User: The target is S-adenosylmethionine decarboxylase proenzyme from Betaproteobacteria.

Target sequence: MKGLHIIADLYGCRNSEMLTSSGKLREACVAACKDVGLTVLGDHFYQFDGLDATQLGGATGAVVFAESHLAIHTWPERSGATLDVYVCNVTSDNSAKAEKLYSVLSAHLQPSDSLVERVWRGRDLPVKKKRLAAVK

Starting binder: NKNRLVTLEELERVKREIARILDELRADPDFDPASPTYVRQLALYNLAEAMIEGHQFYAGGGYLERNKEVFRIFYDEAEEAIAEYERRKAQ

Predicted starting complex, target first:
């Protein structure tokens, strides 16, 4: 089984409305998923309260689609966000969709810096033996 | 009690139970990583990690009670997903 997992830490995010509103975050995430061609099955977003009763805190959410999910967490207290995009590539190659989804959502948050890691998931045999068999 | 604050230990427990469910699904000869069951359990696992981080963060800031409903809504959803999996497995 193969898939792409994009894991990102975003720093210095300037879009404070996006960081503090689970509703706006949800709208952006769902719209982005649909725009890149992912079939949204549902979403789960949670709004936290902030430093006092007059302020909103961050949000935590996930969008579930047929083959994978998006998870996002915002920390306005740190001007930060984390993004986790996982797509399964068993039935089709969804890697370009995952990359576009990450790009769109990152742009919404307006980070000044990021740390992004891409992890390929799946069970693999040693590359040398696999490569020799593929020559056929 | 429905109105009590979900504890950090309860969040850690549901995370562990979901992790076990994910391992069982992956070990099944008919495993389908695109199945709605697997995708939902994986999403709930990632949410559990975020809820644990939030619980610890808000405890340090004194906001934990203010956010108890959010933790309860998540916990109840995670428990239901776990229970549904276990019921289907038993059949």
């Amino acid at each position: 089984m193969k898939g792409l997992h994009i894991i990102a830490d975003l720093y210095g995010c300037r879009n404070s409305e996006m960081l503090t509103s689970s509703g706006k975050l949800r709208e952006a995430c769902v719209a982005a998923c649909k725009d890149v061609g992912l079939t949204v099955l549902g979403d789960h977003f949670y709004q936290f309260d902030g430093l006092d009763a007059t302020q909103l805190g961050g949000a935590t959410g996930a969008v579930v689609f047929a083959e994978s999910h998006l998870a996002i967490h915002t920390w306005p207290e740190r001007s930060g966000a984390t993004l986790d995009v996982y797509v399964c590539n068993v039935t089709s190659d969804n890697s370009a969709k995952a990359e576009k989804l990450y790009s769109v959502l990152s742009a919404h948050l307006q980070p000044s810096d990021s740390l992004v890691e891409r992890v390929w998931r799946g069970r693999d045999l040693p590359v040398k033996k696999k490569r020799l068999a593929a020559v056929k | 009690n429905k109105n009590r604050l979900v504890t950090l230990e309860e969040l850690e427990r549901v995370k562990r139970e979901i992790a076990r469910i994910l391992d069982e699904l992956r070990a099944d000869p008919d495993f389908d990583p695109a199945s709605p069951t697997y995708v939902r359990q994986l999403a709930l696992y990632n949410l559990a990690e975020a809820m644990i981080e939030g619980h610890q963060f808000y405890a340090g800031g004194g906001y934990l009670e203010r956010n108890k409903e959010v933790f309860r809504i998540f916990y109840d959803e995670a428990e239901e997903a776990i229970a549904e999996y276990e019921r289907r497995k038993a059949q």

All structures and outcomes here are computed predictions, with nothing measured. True or false: N67L weakens binding to the target.

Expert: True, predicted binding is weaker. Binder Asn67, on helix 3, rests against target Phe48 and Asp49 and hydrogen-bonds to the Asp49 backbone. With leucine, the binder has no reliable placement, perhaps because this side chain cannot make that bond. The starting design remains the reference for comparison.

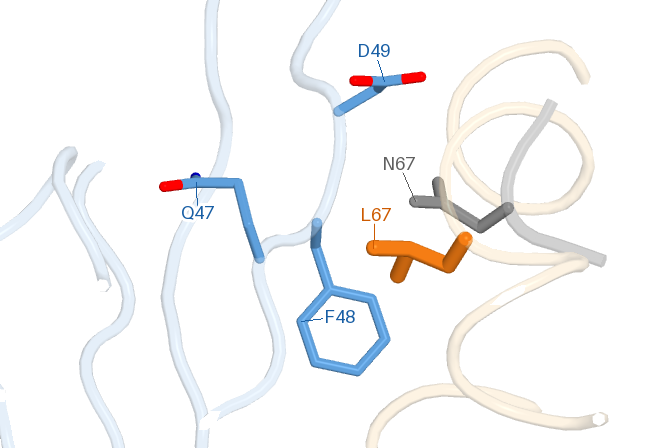
N67L laid onto the reference pose, with the old side chain gray, the new one orange and target Gln47, Phe48 and Asp49 blue. These views use one predicted model apiece and draw its polar contacts as dashes; the text goes by what most predictions agree on, which may be fewer bonds.

User: What do you expect G54H to do to binding strength, if anything?

Expert: Probably next to nothing. Binder Gly54, on helix 2, only grazes target Trp75, whereas histidine meets both Trp75 and Phe48. Other changes may offset this: binder Tyr58, for example, gains target Trp75 and Glu77 but leaves Phe48. The swap is not kept.

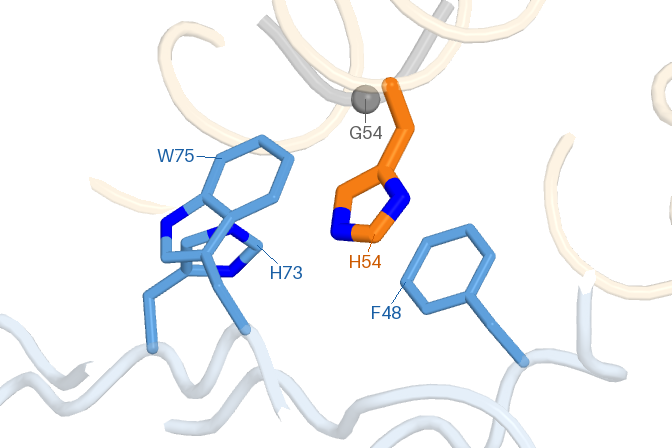
G54H beside target Phe48, His73 and Trp75.

User: Is the F74I candidate expected to keep, gain or lose binding?

Expert: It is likely to lose binding. Binder Phe74, on helix 3, lies against target Tyr46, and with isoleucine the binder's position becomes uncertain. A branched aliphatic group seems a poor substitute for the flat ring, so Phe74 stays.

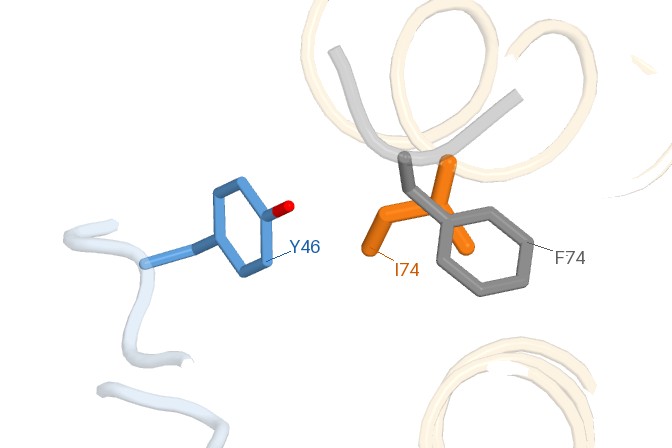
F74I beside target Tyr46.

User: Categorise E77A: affinity-enhancing, affinity-reducing or affinity-neutral.

Expert: Strongly affinity-reducing, by prediction. Binder Glu77, on helix 3, hydrogen-bonds to target Tyr46. Alanine has neither the reach nor the polar tip for this, which may be why no dependable complex emerges. The reference is unchanged.

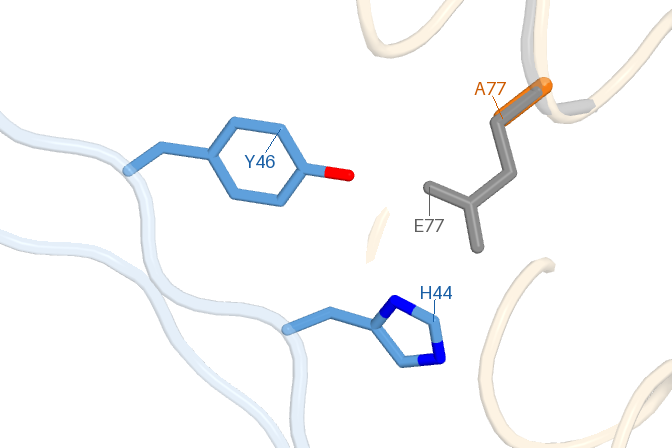
E77A laid onto the reference pose, with target His44 and Tyr46.

User: How does A43I alter the way the binder recognises the target?

Expert: Predicted recognition improves. Binder Ala43, on helix 2, hardly reaches target Ala62 and Val64, while isoleucine sits against Gly42, Asp43 and Val64, apparently filling spare room over the target's strands. Binder Asn46 also picks up target Ala71, and binder Arg66 hydrogen-bonds to the backbone of target Leu51. This candidate becomes the reference.

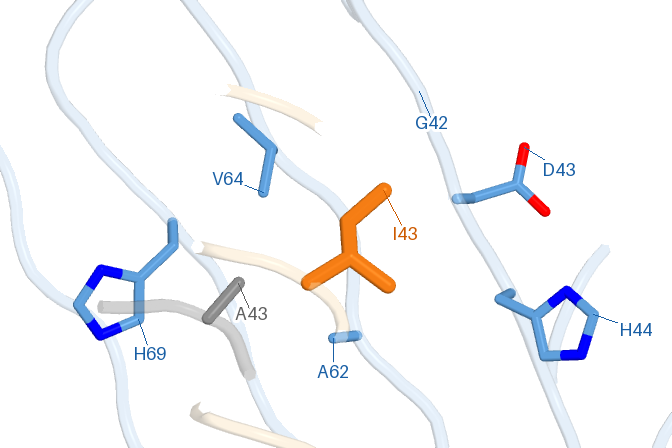
A43I among target Gly42, Asp43, His44, Ala62, Val64 and His69.

User: True or false: adding N67F to this reference weakens binding.

Expert: True, it is predicted to be much weaker. Binder Asn67's contacts with target Phe48 and Asp49 give way to an uncertain pose. Both leucine and phenylalanine fare badly, suggesting that a small polar group bonded to the Asp49 backbone matters more here than hydrophobic surface. Asn67 stays.

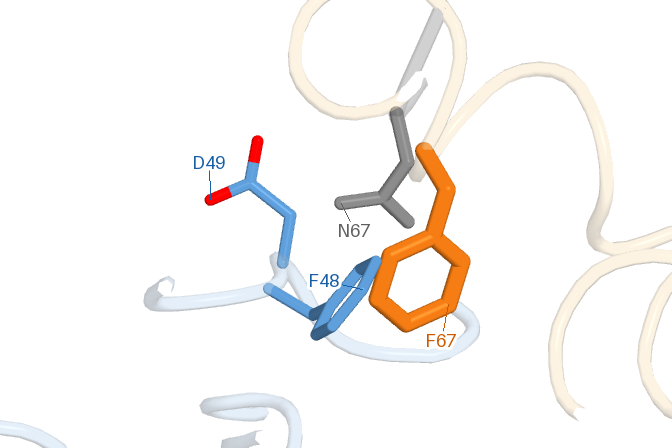
N67F laid onto the reference pose, with target Phe48 and Asp49.

User: What effect, if any, would Y63V have on binding strength?

Expert: It is expected to weaken it. Binder Tyr63, on helix 3, touches Leu51 in a target loop. Valine keeps that contact, but the binder shifts, so the larger side chain may help set its position. The swap is dropped.

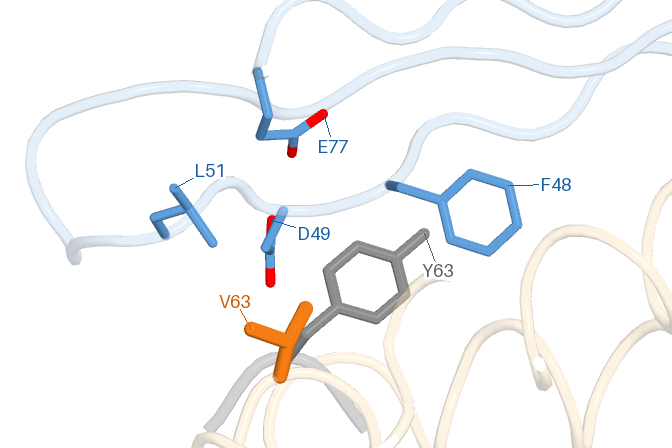
Y63V with target Phe48, Asp49, Leu51 and Glu77.

User: Should the I43S candidate keep, gain or lose binding?

Expert: It is predicted to lose a great deal. Binder Ile43 covers target Gly42, Asp43 and Val64, whereas serine only brushes His44, Ala62 and Val64. Like alanine, it seems too small for the space, and its polarity probably suits Val64 poorly. Ile43 stays.

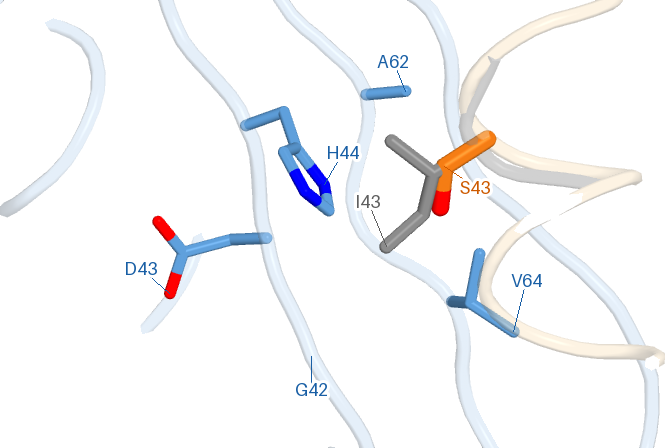
I43S with target Gly42, Asp43, His44, Ala62 and Val64.

User: Is V39Y affinity-enhancing, affinity-reducing or affinity-neutral?

Expert: Affinity-reducing in the model, by a wide margin. Binder Val39, on helix 2, nestles against target Leu41 and Val64. Tyrosine retains only Leu41 and the binder moves, suggesting that the ring is too bulky for this spot. The reference keeps valine.

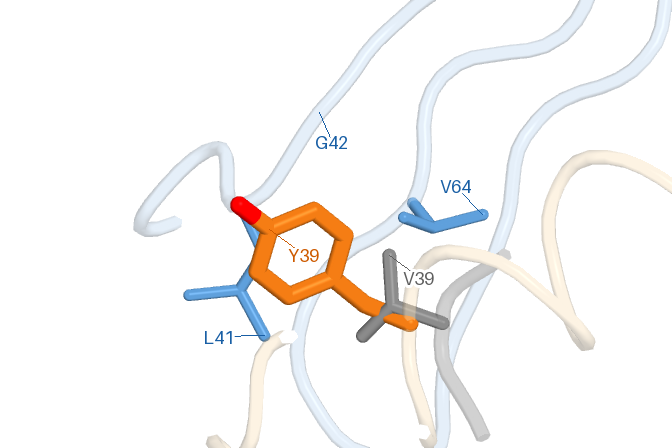
V39Y beside target Leu41, Gly42 and Val64.

User: How does E77F affect recognition of the target?

Expert: Predicted recognition worsens sharply. Phenylalanine cannot reproduce the hydrogen bond from binder Glu77 to target Tyr46, and the complex is no longer placed with confidence. Since alanine also does poorly, the problem may be lost polarity or charge more than size. The swap is discarded.

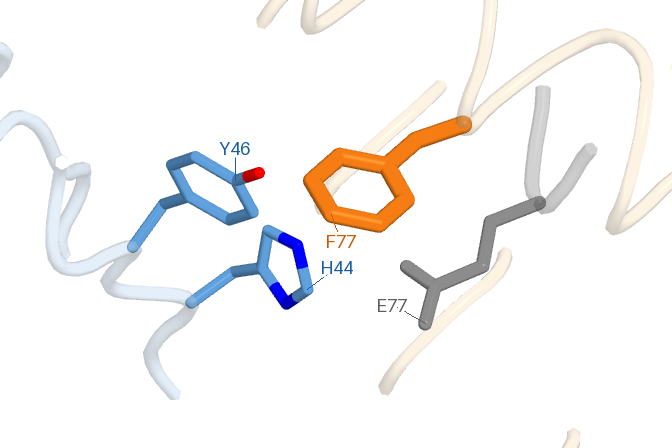
E77F beside target His44 and Tyr46.

User: True or false: Y63E makes this a weaker binder.

Expert: True, and the computed loss is large. Binder Tyr63 leans on target Leu51, but glutamate finds no lasting partner. Binder Met51 also loses target Phe48, and a new salt bridge from binder Arg66 to target Asp49 does not make up the difference. Valine's milder loss suggests that hydrophobic contact with Leu51 counts. Tyr63 stays.

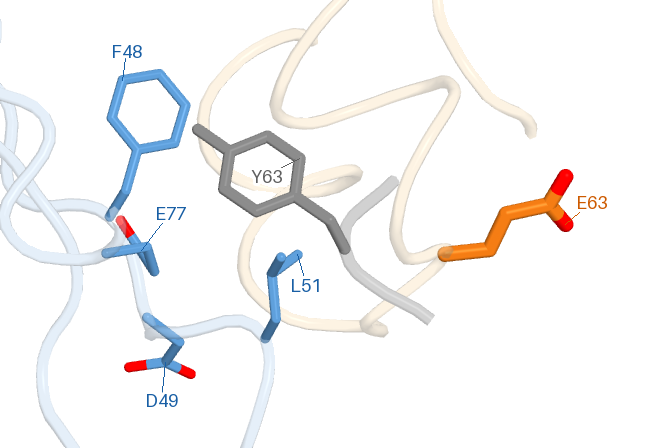
Y63E with target Phe48, Asp49, Leu51 and Glu77.

User: What would you expect V70A to do to binding?

Expert: Probably weaken it greatly. Binder Val70, on helix 3, spans target Tyr46 and Phe48, while alanine reaches only Phe48. Removing two methyl groups plausibly leaves a gap beside these rings, so the reference stands.

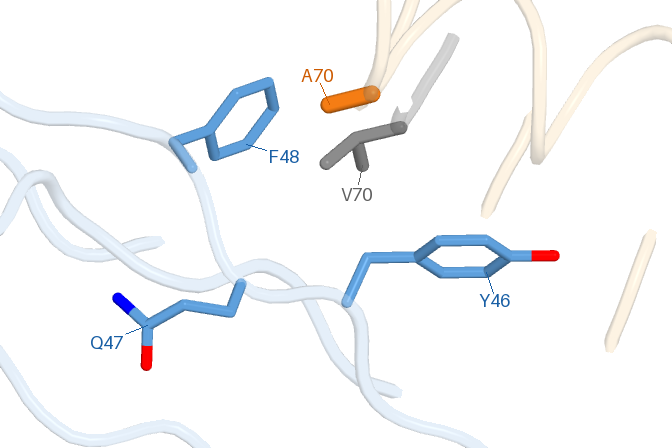
V70A beside target Tyr46, Gln47 and Phe48.

User: Is V39F likely to keep, gain or lose binding?

Expert: It is expected to lose binding. Phenylalanine keeps binder Val39's contact with target Val64 but trades Leu41 for Ala66, and binder Ile43 comes away from target Gly42. The loss is smaller than with tyrosine, yet both rings point to a site that prefers something compact. Val39 stays.

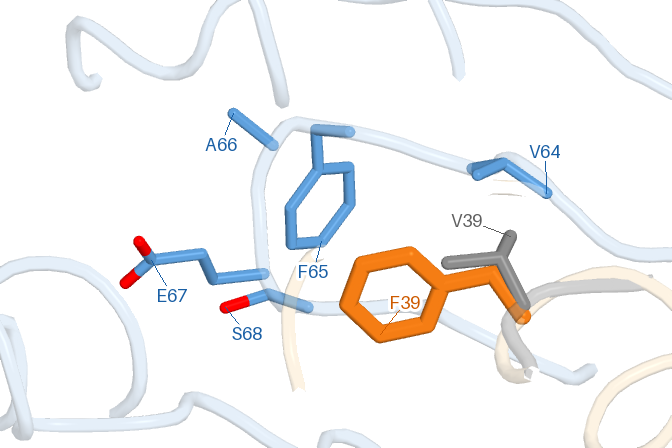
V39F with the old binder laid onto the new pose, near target Val64, Phe65 and Ala66.

User: Categorise L47Y: does it enhance affinity, reduce it or leave it alone?

Expert: It reduces predicted affinity. Binder Leu47, on helix 2, lies across target His44, Tyr46, Thr60 and Gly61. Tyrosine adds hydrogen bonds to the target backbone at His44 and Ala62, but the binder shifts, and its Val39 and Ile43 lose target Leu41 and Gly42 respectively. Accommodating the ring appears to cost more than the bonds return, and the swap is dropped.

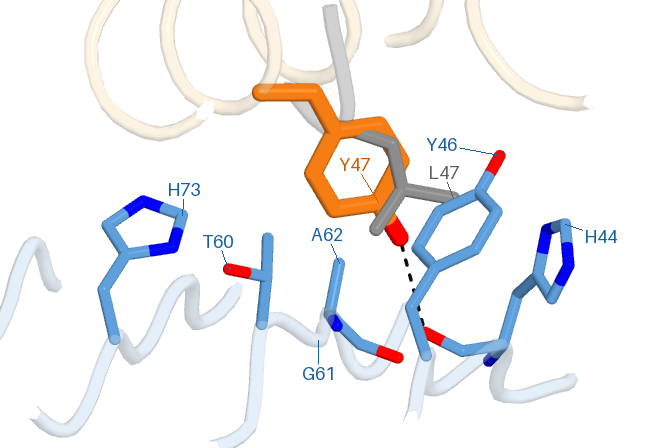
L47Y among target His44, Tyr46, Thr60, Gly61, Ala62 and His73.

User: How does L47M change recognition?

Expert: Modelled recognition becomes much worse. Methionine keeps binder Leu47's contacts with target Tyr46 and Gly61 but misses His44 and Thr60. Together with the tyrosine result, this suggests that leucine's branched shape matters beyond its hydrophobicity. Leu47 stays.

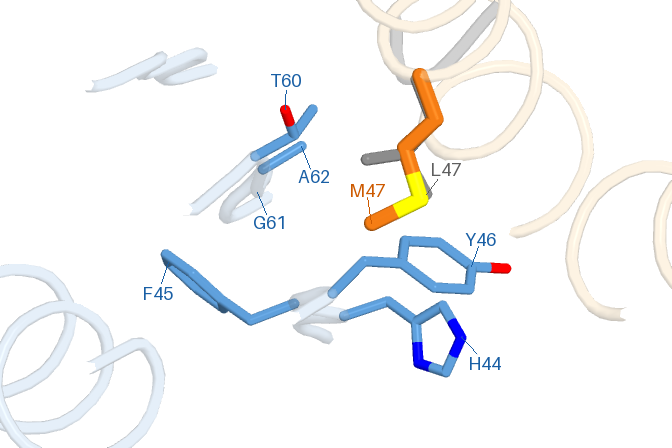
L47M with target His44, Tyr46, Thr60 and Gly61.

User: True or false: I73E weakens binding to the target.

Expert: False, predicted binding becomes much stronger. Binder residue 73, on helix 3, only skims target Tyr46 as either isoleucine or glutamate, and binder Glu77 even loses its hydrogen bond to Tyr46. The contacts do not explain the gain, and they cast doubt on that bond as the whole reason for the earlier losses at binder position 77. The reference is now A43I/I73E.

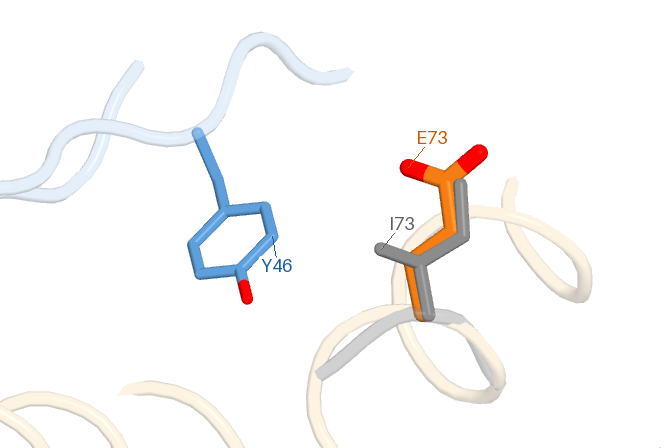
I73E beside target Tyr46.

User: What do you expect A50G to do to binding strength, if anything?

Expert: Probably strengthen it. Binder Ala50, on helix 2, presses on target Thr60 and His73, while glycine only lightly touches those two, Phe48 and Trp75. Binder Phe57 gains target Glu77, and binder Arg66 moves a hydrogen bond from the backbone of target Leu51 to that of Asp52. Glycine usually destabilises a helix, but losing the methyl group may let neighbouring residues settle better. The swap is carried forward.

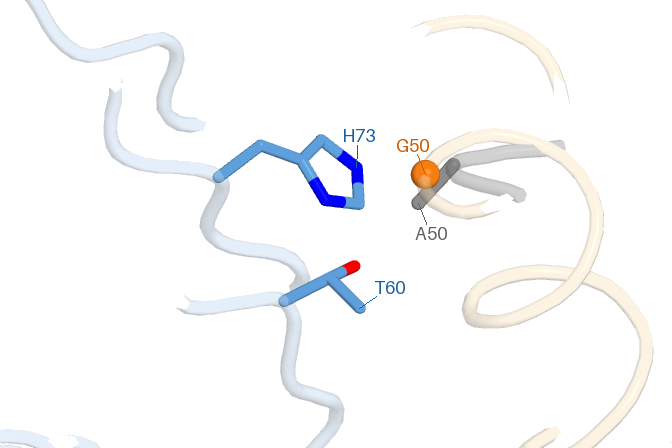
A50G beside target Thr60 and His73.

User: Which candidate is best overall?

Expert: A43I/A50G/I73E, which is predicted to bind far better than the start and has a confidently modelled interface.

Its sequence is: NKNRLVTLEELERVKREIARILDELRADPDFDPASPTYVRQLILYNLAEGMIEGHQFYAGGGYLERNKEVFREFYDEAEEAIAEYERRKAQ

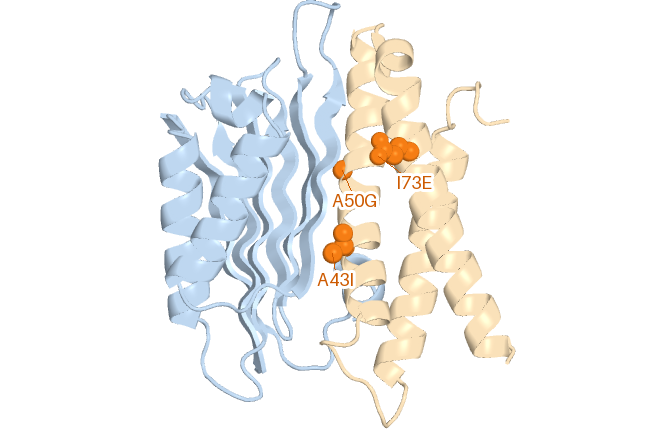
The whole final complex, with the target pale blue, the binder pale orange and the A43I/A50G/I73E positions as orange spheres.

User: What does this target want from a binder?

Expert: The predictions favor two helices with closely fitted side chains over the target's strands. On binder helix 2, that means compact Val39 against target Leu41 and Val64, the larger hydrophobic Ile43 over target Gly42, Asp43 and Val64, and branched Leu47 across target His44, Tyr46, Thr60 and Gly61. Glycine is preferred to alanine at binder position 50.

On helix 3, they favor binder Val70 bridging target Tyr46 and Phe48, with aromatic binder Phe74 also on Tyr46. Binder Asn67 supplies an amide for the backbone of target Asp49, and binder Tyr63 a ring for the target loop at Leu51. Glutamate is favored at binder positions 73 and 77, though the reasons are less clear.

The predictions argue against rings at binder positions 39 and 47, methionine at 47, small side chains at 43 and 70, nonpolar replacements at 67 and 77, and giving up the rings at 63 and 74. Extra contacts alone do not ensure better predicted binding, especially when existing ones are lost in exchange.